Biochemist: The target is an HPt domain-containing protein from an unclassified Candidatus Omnitrophota, possibly just one domain of it.

Its sequence is: MVNVELKIDYDKISQELKVRPEILKRLILSFSQALADRMVKLEEALKNNDTAQMRAILHEIKGTGGNLRLTTITTAENDMHVAVKAGEEKAKLENYFKVLKQRVSELGQYLSKAAP

The starting design, an 86-residue minibinder, is: SRRLRRLRRALRRALRFLSDNSGRFSPSQLTHAERVAESLYDDVEDFIEDIERNLEDDDDDPSDMLIDAVFFIVDNFYRYIKSLAQ

Modelled complex:
């Protein structure tokens, strides 16, 4: 499954925020790398059945991802977040996590290829 | 703005921790952490300068989305170096 439309309109964001496009690109790439680091922590929380930690990480991703209009990530985050809140079994949580991790990885790959 | 000053403070806290605890890192960990820290410092300061140059409005809101992302990045770096020091 390919990222349907992982598009970041750097020119629009740069104009709205009055931040140079090259700085914006570096910061968003760094943000995607920080998301990847959170996936490691989320995987550890899942392995340990640490529901409180899972919810904390997912909440943090929801806030920052929504602000940046990263729809594929926010959809995957929300699906897992709802499942954690509902107390769904670990096997199902692992499936949701796999999708979320893949979306975060795809974002990082997209940003790395688009970076000059 | 108050949020941008807090961002600078968060960045400085992370950098001070790295400096104060450099003896706890292996040489390769320290070299990598310092390289990341220098790049992060430059990017964050450039971001703040761009935002501050263009804050002419009573409402600081247009940059909130990216400020939160930059806090997330700085916090991630801080967590990283703290984990290395333990």
């Amino acid at each position: 499954m390919v990222n349907v439309e992982l598009k970041i309109d750097y020119d629009k964001i740069s104009q709205e925020l009055k931040v140079r496009p090259e700085i914006l690109k570096r910061l968003i790439l760094s943000f995607s790398q920080a998301l990847a680091d959170r996936m490691v922590k989320l995987e550890e929380a899942l392995k340990n059945n640490d529901t409180a930690q899972m919810r904390a990480i997912l909440h943090e991703i929801k806030g920052t991802g929504g602000n940046l209009r990263l729809t594929t990530i926010t959809t995957a985050e929300n699906d897992m977040h709802v499942a954690v809140k509902a107390g769904e079994e670990k096997a199902k949580l692992e499936n949701y996590f796999k999708v979320l991790k893949q979306r975060v990885s795809e974002l990082g790959q997209y940003l790395s290829k688009a970076a000059p | 703005s108050r949020r941008l000053r807090r961002l600078r403070r968060a960045l400085r806290r992370a950098l001070r921790f790295l400096s104060d605890n450099s003896g706890r890192f292996s040489p390769s960990q320290l070299t990598h952490a310092e390289r990341v820290a220098e790049s992060l410092y430059d990017d964050v300061e450039d971001f703040i300068e761009d935002i501050e140059r263009n804050l002419e409005d009573d409402d600081d809101d247009p940059s909130d989305m990216l400020i939160d992302a930059v806090f997330f990045i700085v916090d991630n770096f801080y967590r990283y170096i703290k984990s290395l020091a333990q």

What is the site like?

Structural biologist: It is mostly helical. The target offers hydrophobic side chains, including Leu17, Val19, Leu27 and Phe31, alongside the charged Arg20, Arg26 and Arg38. The binder meets them with helices 2 and 3. Every structure and outcome we discuss is predicted, with no binding measurements involved.

Biochemist: After M65I+I67V+V70L in the binder, does binding go down?

Structural biologist: Yes, predicted binding drops sharply. On helix 3, Ile65 keeps methionine's contact with target Asn67 and adds target Leu17, but Leu70 largely loses valine's packing against target Leu27. Position 67 makes no lasting contact either way. Leucine may fit poorly at 70, though the changes aren't separated.

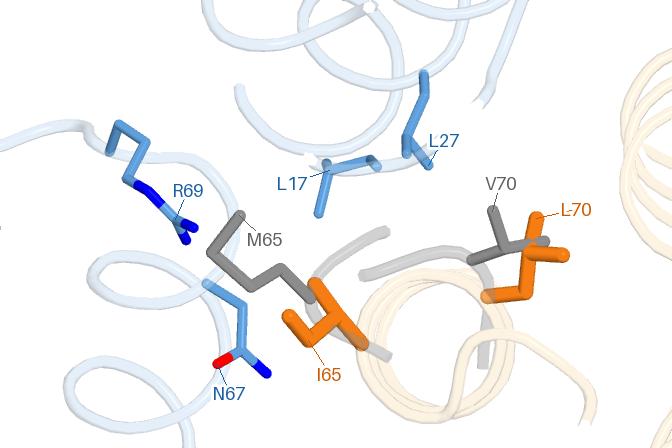
M65I and V70L, with old side chains gray and new ones orange, near target Leu17, Leu27, Asn67 and Arg69 in blue. Only one of the repeated predictions is pictured each time, with dashes for its possible hydrogen bonds; the text goes by what most predictions agree on, which may be fewer bonds.

Biochemist: In which direction does F72K+I73Y push binding?

Structural biologist: Steeply downward in the prediction, with no reliable bound arrangement. Binder Phe72 normally nestles among target Phe31, Ala34 and Leu35, while binder Ile73 meets target Leu27, Ser30 and Phe31. A charge and a bulky ring probably suit this greasy patch badly.

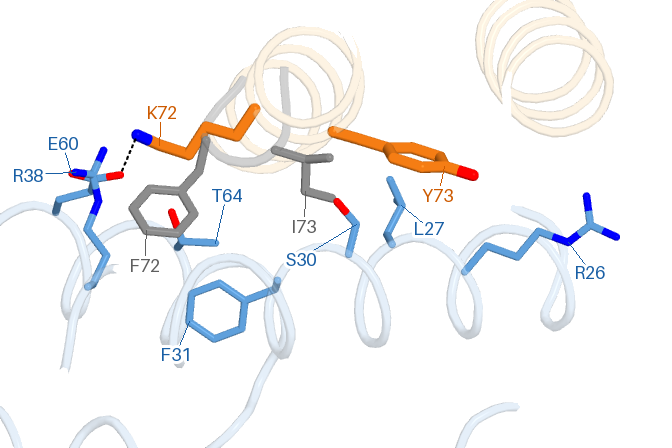
F72K and I73Y near target Leu27, Ser30, Phe31 and Arg38.

Biochemist: I need something at least as good as the working design, still our starting sequence. Does D50Y+D68N clear that bar?

Structural biologist: No, it is predicted to fall far short, and its placement is uncertain. Binder Asp50 ordinarily pairs with target Arg20 and hydrogen-bonds to its backbone, while binder Asp68 bonds to target Asn67. Tyrosine cannot supply that salt bridge, which may be part of the cost.

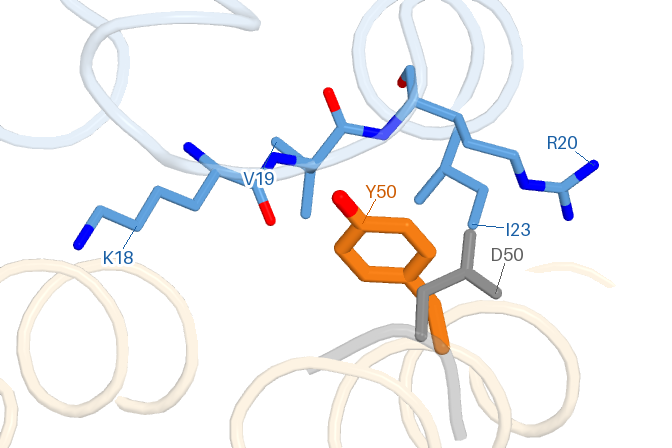
D50Y beside target Lys18, Val19, Arg20 and Ile23.

Biochemist: With D43N+F47W+N54Y, is binding tightened or loosened?

Structural biologist: Greatly loosened, by the look of the model. Along helix 2, Asn43 trades a salt bridge to target Arg26 for a hydrogen bond. Trp47 keeps target Leu27 but leaves Val19 for Ile23, Arg26 and Ser30. Binder Tyr54 adds target Val19, yet binder Asp50 loses its bond to the target backbone, perhaps displaced by the larger rings.

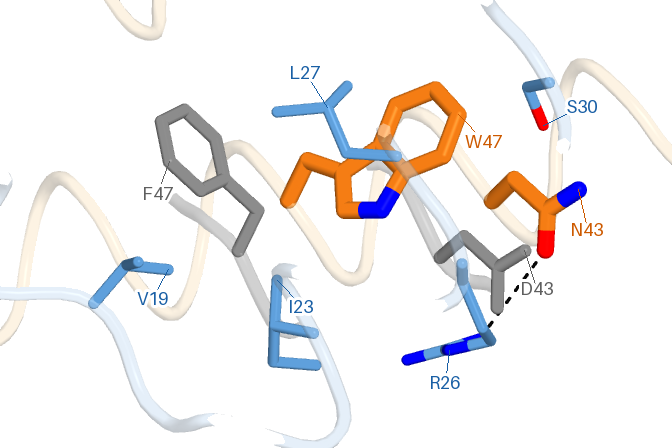
F47W and D43N with target Val19, Ile23, Arg26, Leu27 and Ser30.

Biochemist: Suppose someone swaps in I51M+S63V+F72V. Is that an upgrade?

Structural biologist: No, a large predicted downgrade, without a dependable pose. Binder Ile51 and Ser63 only graze the target around Leu17, whereas binder Phe72 is deeply engaged. I suspect valine is too small to replace that ring.

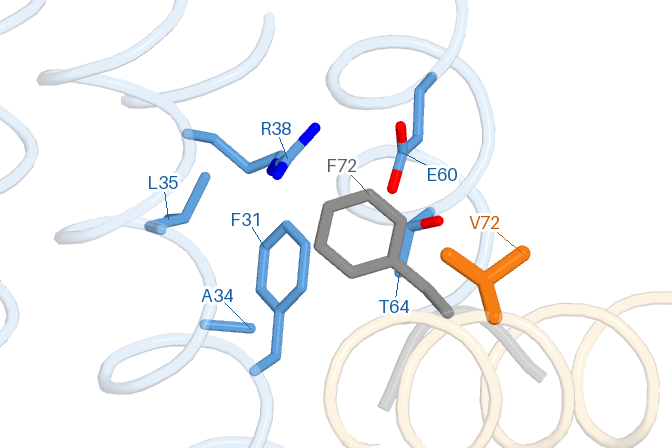
F72V among target Phe31, Ala34, Leu35 and Thr64.

Biochemist: Does A69T+I73V make it a weaker binder?

Structural biologist: Not weaker; predicted to be stronger, in fact, so it becomes the working design. On helix 3, Ala69 lies against target Leu68, but Thr69 meets target Phe31 and hydrogen-bonds to the backbone of target Gly65. Threonine's methyl and hydroxyl plausibly suit this boundary between a ring and a loop. Binder Val73 keeps target Ser30 and Phe31 while giving up Leu27. Neither change can take sole credit.

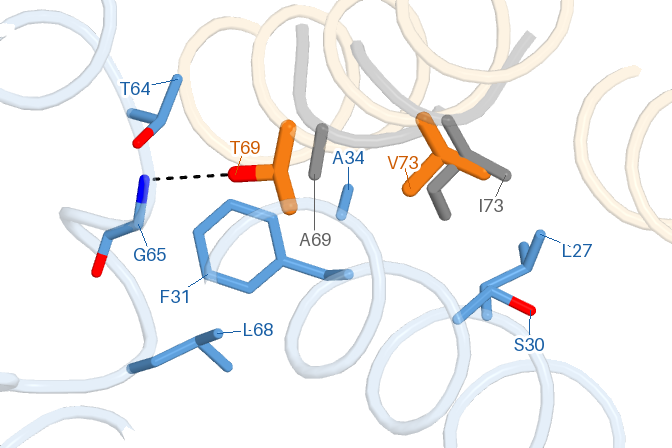
I73V and A69T with target Leu27, Ser30, Phe31, Gly65 and Leu68.

Biochemist: After V70M+F72M, does binding fall?

Structural biologist: Yes, the computed fall is large, and no trustworthy complex emerges. Binder Val70 against target Leu27 and binder Phe72 against target Phe31 both become flexible chains. Being hydrophobic is apparently not enough without the shape.

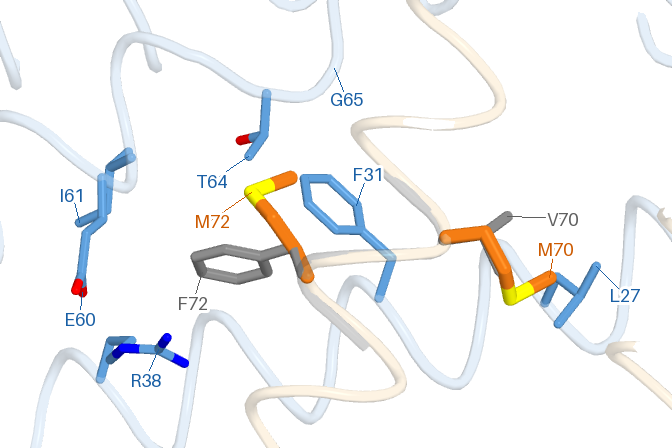
F72M and V70M, laid onto the earlier design's pose, near target Leu27, Phe31 and Ile61.

Biochemist: Which way does S63G+F72Y move binding?

Structural biologist: Far downward, as modelled. Binder Tyr72 still meets target Phe31 and Ala34 but loses Leu35 and Arg38, and binder Asp75 loses its salt bridge to that arginine. Position 63 only skims target Leu17 either way. The added hydroxyl may be hard to accommodate, and glycine may destabilize helix 3.

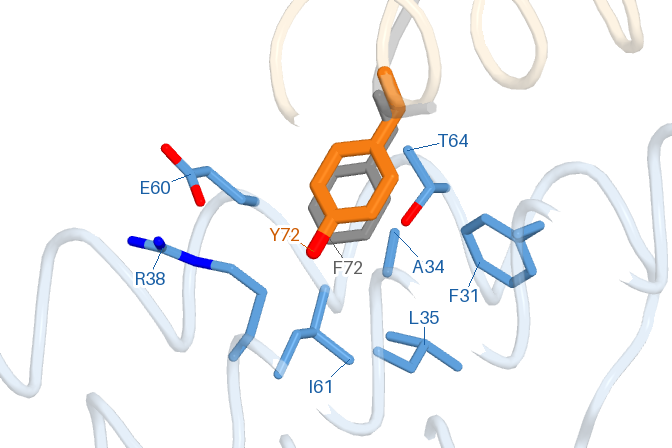
F72Y amid target Phe31, Ala34, Leu35 and Arg38.

Biochemist: Is the D46F+F47L candidate at least as good as the working design?

Structural biologist: No, its predicted binding falls far short. Binder Phe46 keeps target Ile23 and adds Arg20, but binder Leu47 leaves target Leu27 for Ile23, and binder Ile51 loses target Val19. Helix 2 may miss both the ring at 47 and an acid near the target's arginines.

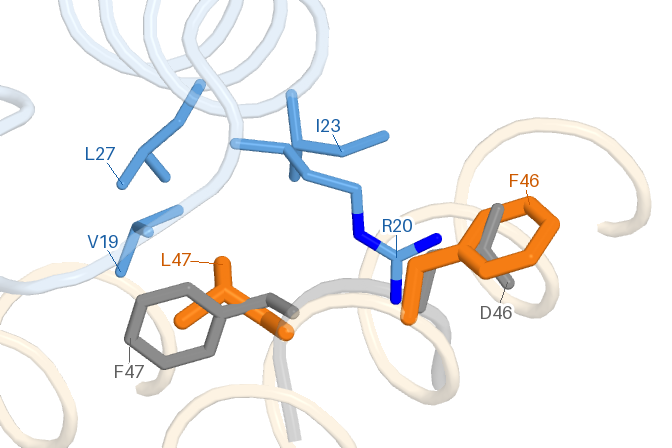
F47L and D46F facing target Val19, Arg20, Ile23 and Leu27.

Biochemist: Does D43P+E49Q tighten binding or loosen it?

Structural biologist: It is expected to loosen it greatly. Binder Pro43 still touches target Arg26 and Leu27, but the salt bridge is gone, and position 49 loses its faint contact with target Arg20. Proline could also distort helix 2.

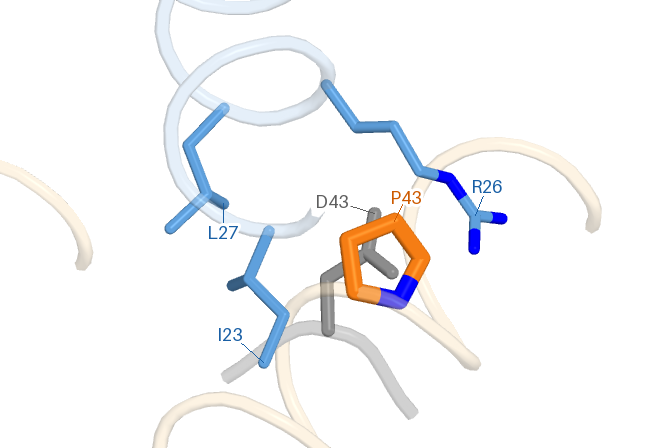
D43P next to target Ile23, Arg26 and Leu27.

Biochemist: Would swapping in P62E+F72K be an upgrade?

Structural biologist: No, a severe downgrade in the prediction, with no convincing placement. The binder gives up Pro62, which rests on target Leu17, and again has lysine where Phe72 fills a largely hydrophobic pocket. Both charges are probably costly to bury.

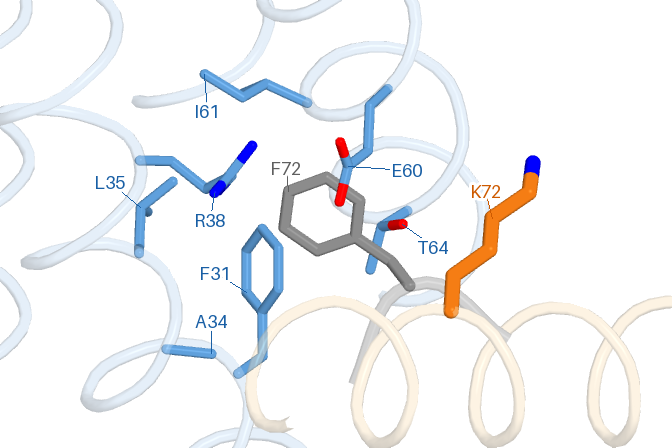
F72K with target Phe31, Leu35, Arg38 and Glu60.

Biochemist: Does S39E+M65A+V70A weaken the binder?

Structural biologist: Yes, it is predicted to be weaker. Position 39 stays off the interface, and position 65 shifts from target Gly66 to Asn67. Binder Ala70 scarcely reaches target Leu27, so losing valine's packing is a plausible cause, even though binder Thr69 now touches that leucine.

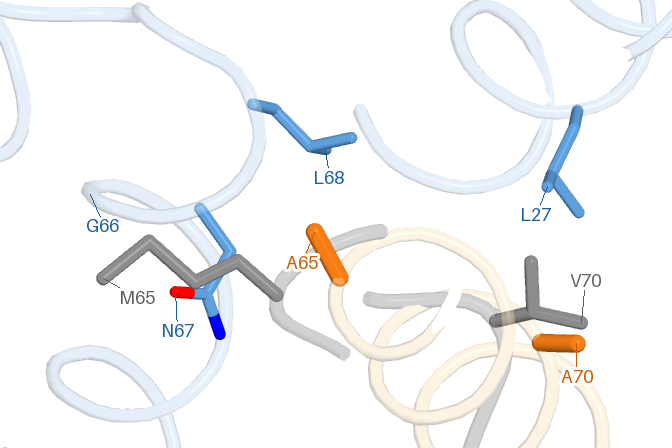
M65A and V70A near target Leu27, Gly66, Asn67 and Leu68.

Biochemist: And after S39E+M65A+S83E, does binding go down?

Structural biologist: No, predicted binding goes up instead, and all three changes join the working design. Near the end of helix 3, Ser83 has no steady partner, whereas Glu83 forms a salt bridge with target Lys41. Binder Glu39 makes no lasting contact, and binder Ala65 only brushes target Asn67. The new charge pair may help, but this candidate also keeps binder Val70, so comparison with the previous one doesn't isolate it.

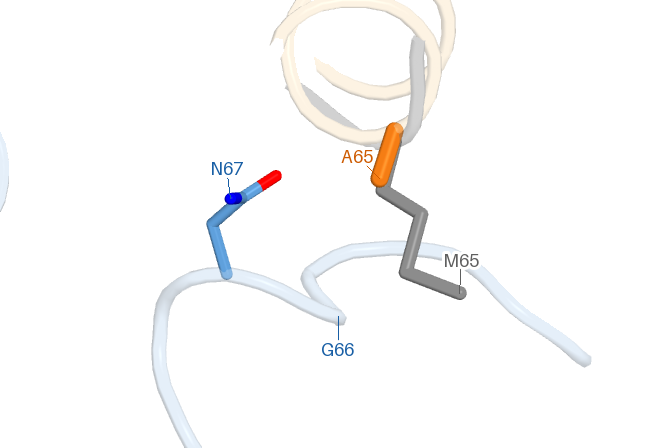
M65A beside target Gly66 and Asn67.

Biochemist: In which direction does F47L+D68S push it?

Structural biologist: Downward, by prediction. Binder Leu47 again keeps target Val19 while exchanging Leu27 for Ile23. Binder Asp43, Ile51 and Leu66 also lose packing, against target Leu27, Val19 and Leu24 respectively. Position 68 goes from no steady contact to grazing target Gly63 and Thr64. Phenylalanine at 47 may help seat both helices.

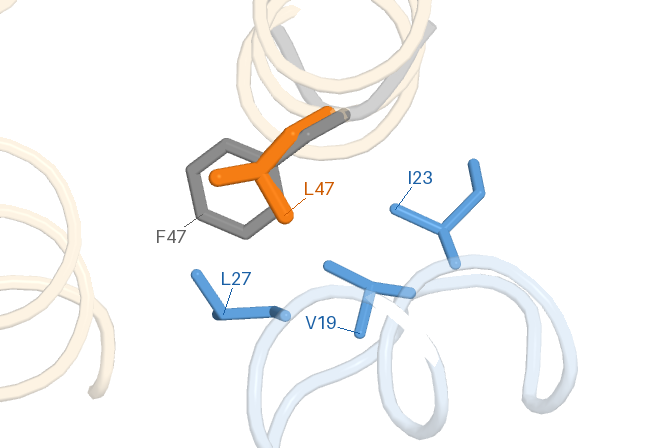
F47L against target Val19, Ile23 and Leu27.

Biochemist: Does F47L+D68S+L84N at least match the working design?

Structural biologist: No, its modelled binding falls short too. Binder position 84 engages the target neither as leucine nor as asparagine, and the same packing losses recur.

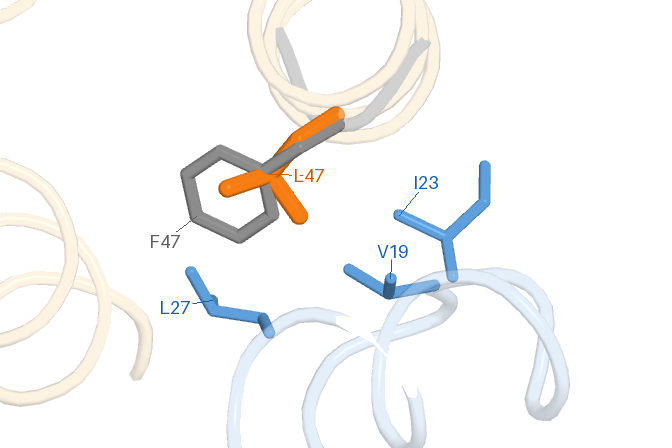
F47L with target Val19, Ile23 and Leu27 alongside.

Biochemist: With S28A+D46N+Y80V, is binding tightened or loosened?

Structural biologist: Seemingly neither, in the prediction, so the working design stays. Binder Asn46 keeps aspartate's packing against target Arg20 and Ile23 without the salt bridge, suggesting that this charge is dispensable. Position 28 remains out of contact, and binder Val80 only just reaches target Asp37.

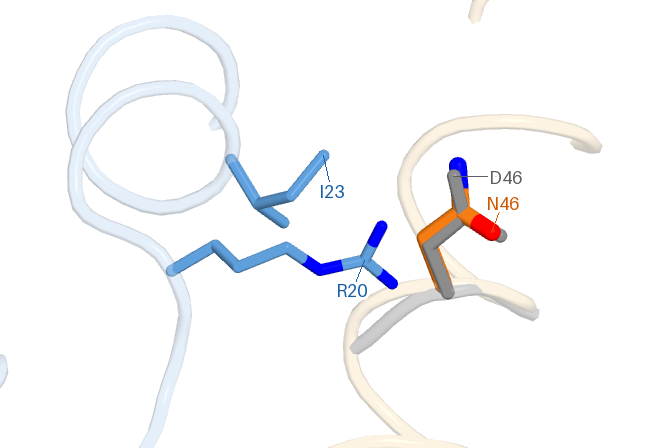
D46N beside target Arg20 and Ile23.

Biochemist: Suppose T31R+R79E goes in. Is that an upgrade?

Structural biologist: No, a predicted downgrade. Binder Arg79 sits against target Arg38, so an acid might look attractive there, but it also pairs with target Glu60. Glu79 loses that bridge and hardly meets target Arg38, which also loses its bridge to binder Asp75. Position 31 stays clear of the target. Reversing the charge probably upsets a wider network.

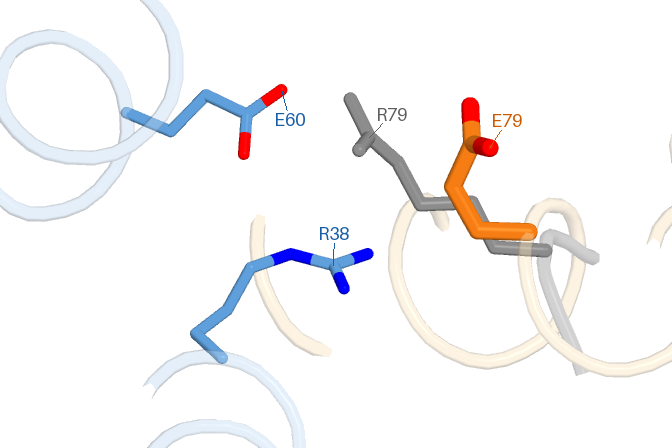
R79E near target Arg38 and Glu60.

Biochemist: Does D50A+N54R+Y80V make a weaker binder?

Structural biologist: Yes, much weaker, as computed. Binder Ala50 gives up aspartate's salt bridge and backbone hydrogen bond to target Arg20, along with packing against target Val19. Binder Arg54 adds bonds to the backbone of target Leu17 and Lys18, and salt bridges appear elsewhere, but these apparently cannot compensate. Val80 again only grazes the target.

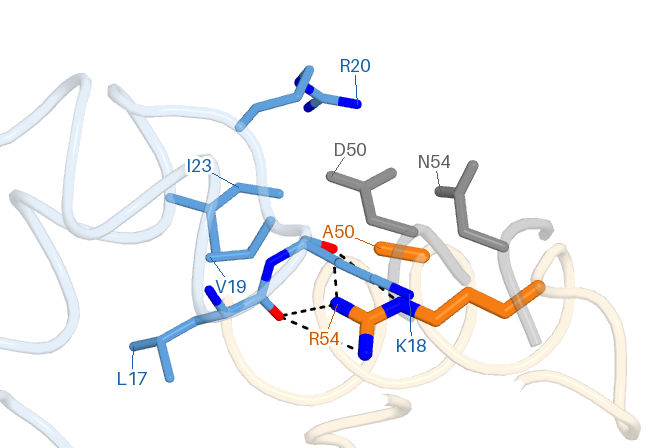
D50A and N54R along target Leu17, Lys18, Val19, Arg20 and Ile23.

Biochemist: After F47L+I67L+K82Q, does binding drop?

Structural biologist: Yes, it is predicted to drop. Binder positions 67 and 82 have no steady target contact before or after. Leu47 once more leaves target Leu27 for Ile23, with the familiar packing losses nearby. That repetition implicates F47L, although it never appears alone.

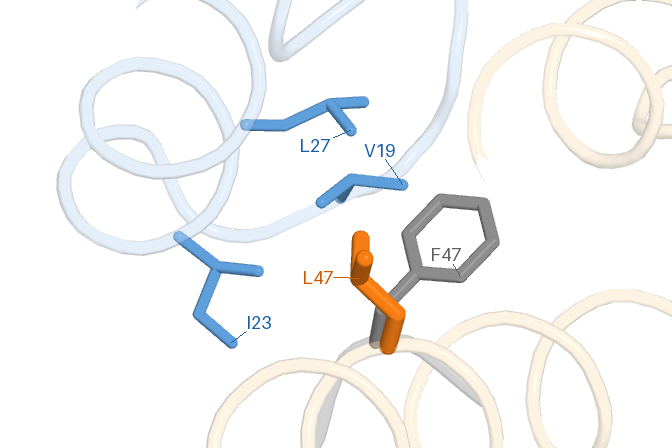
F47L near target Val19, Ile23 and Leu27.

Biochemist: Which candidate comes out best overall?

Structural biologist: The one carrying S39E+M65A+A69T+I73V+S83E, which has a confidently modelled interface and is predicted to bind better than the start.

Its sequence is: SRRLRRLRRALRRALRFLSDNSGRFSPSQLTHAERVAEELYDDVEDFIEDIERNLEDDDDDPSDALIDTVFFVVDNFYRYIKELAQ

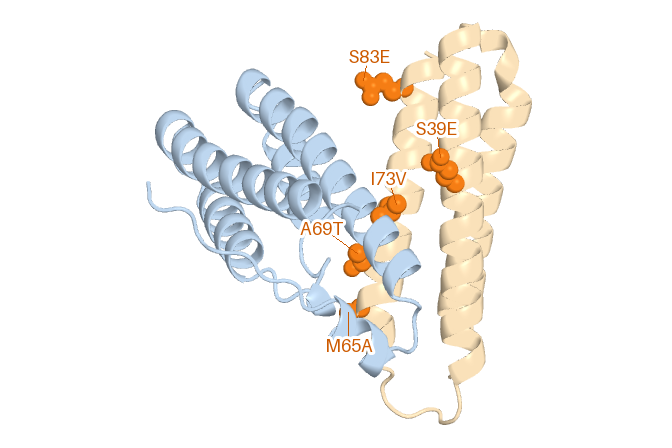
The whole final complex, with the target pale blue, the binder pale orange and side chains that differ from the start as orange spheres.

Biochemist: So what does this target want from a binder?

Structural biologist: The changes come in groups, so each position's role is an inference. The predictions favor a closely fitted hydrophobic core: binder Phe72 in the pocket around target Phe31, binder Phe47 spanning target Val19 and Leu27, and binder Val70 against that same leucine. Beside them, they favor threonine at 69, whose hydroxyl can bond to the target backbone, together with a compact valine at 73.

Around that core they favor acids facing the target's bases, with binder Asp43, Asp50, Asp75 and Glu83 meeting target Arg26, Arg20, Arg38 and Lys41 respectively. Binder Arg79 seems best left positive for target Glu60, while position 46 appears to tolerate a neutral amide. They disfavor replacing either phenylalanine, even with another aromatic, resizing Val70, removing the acids at 43 and 50, and introducing proline or glycine into the binding helices.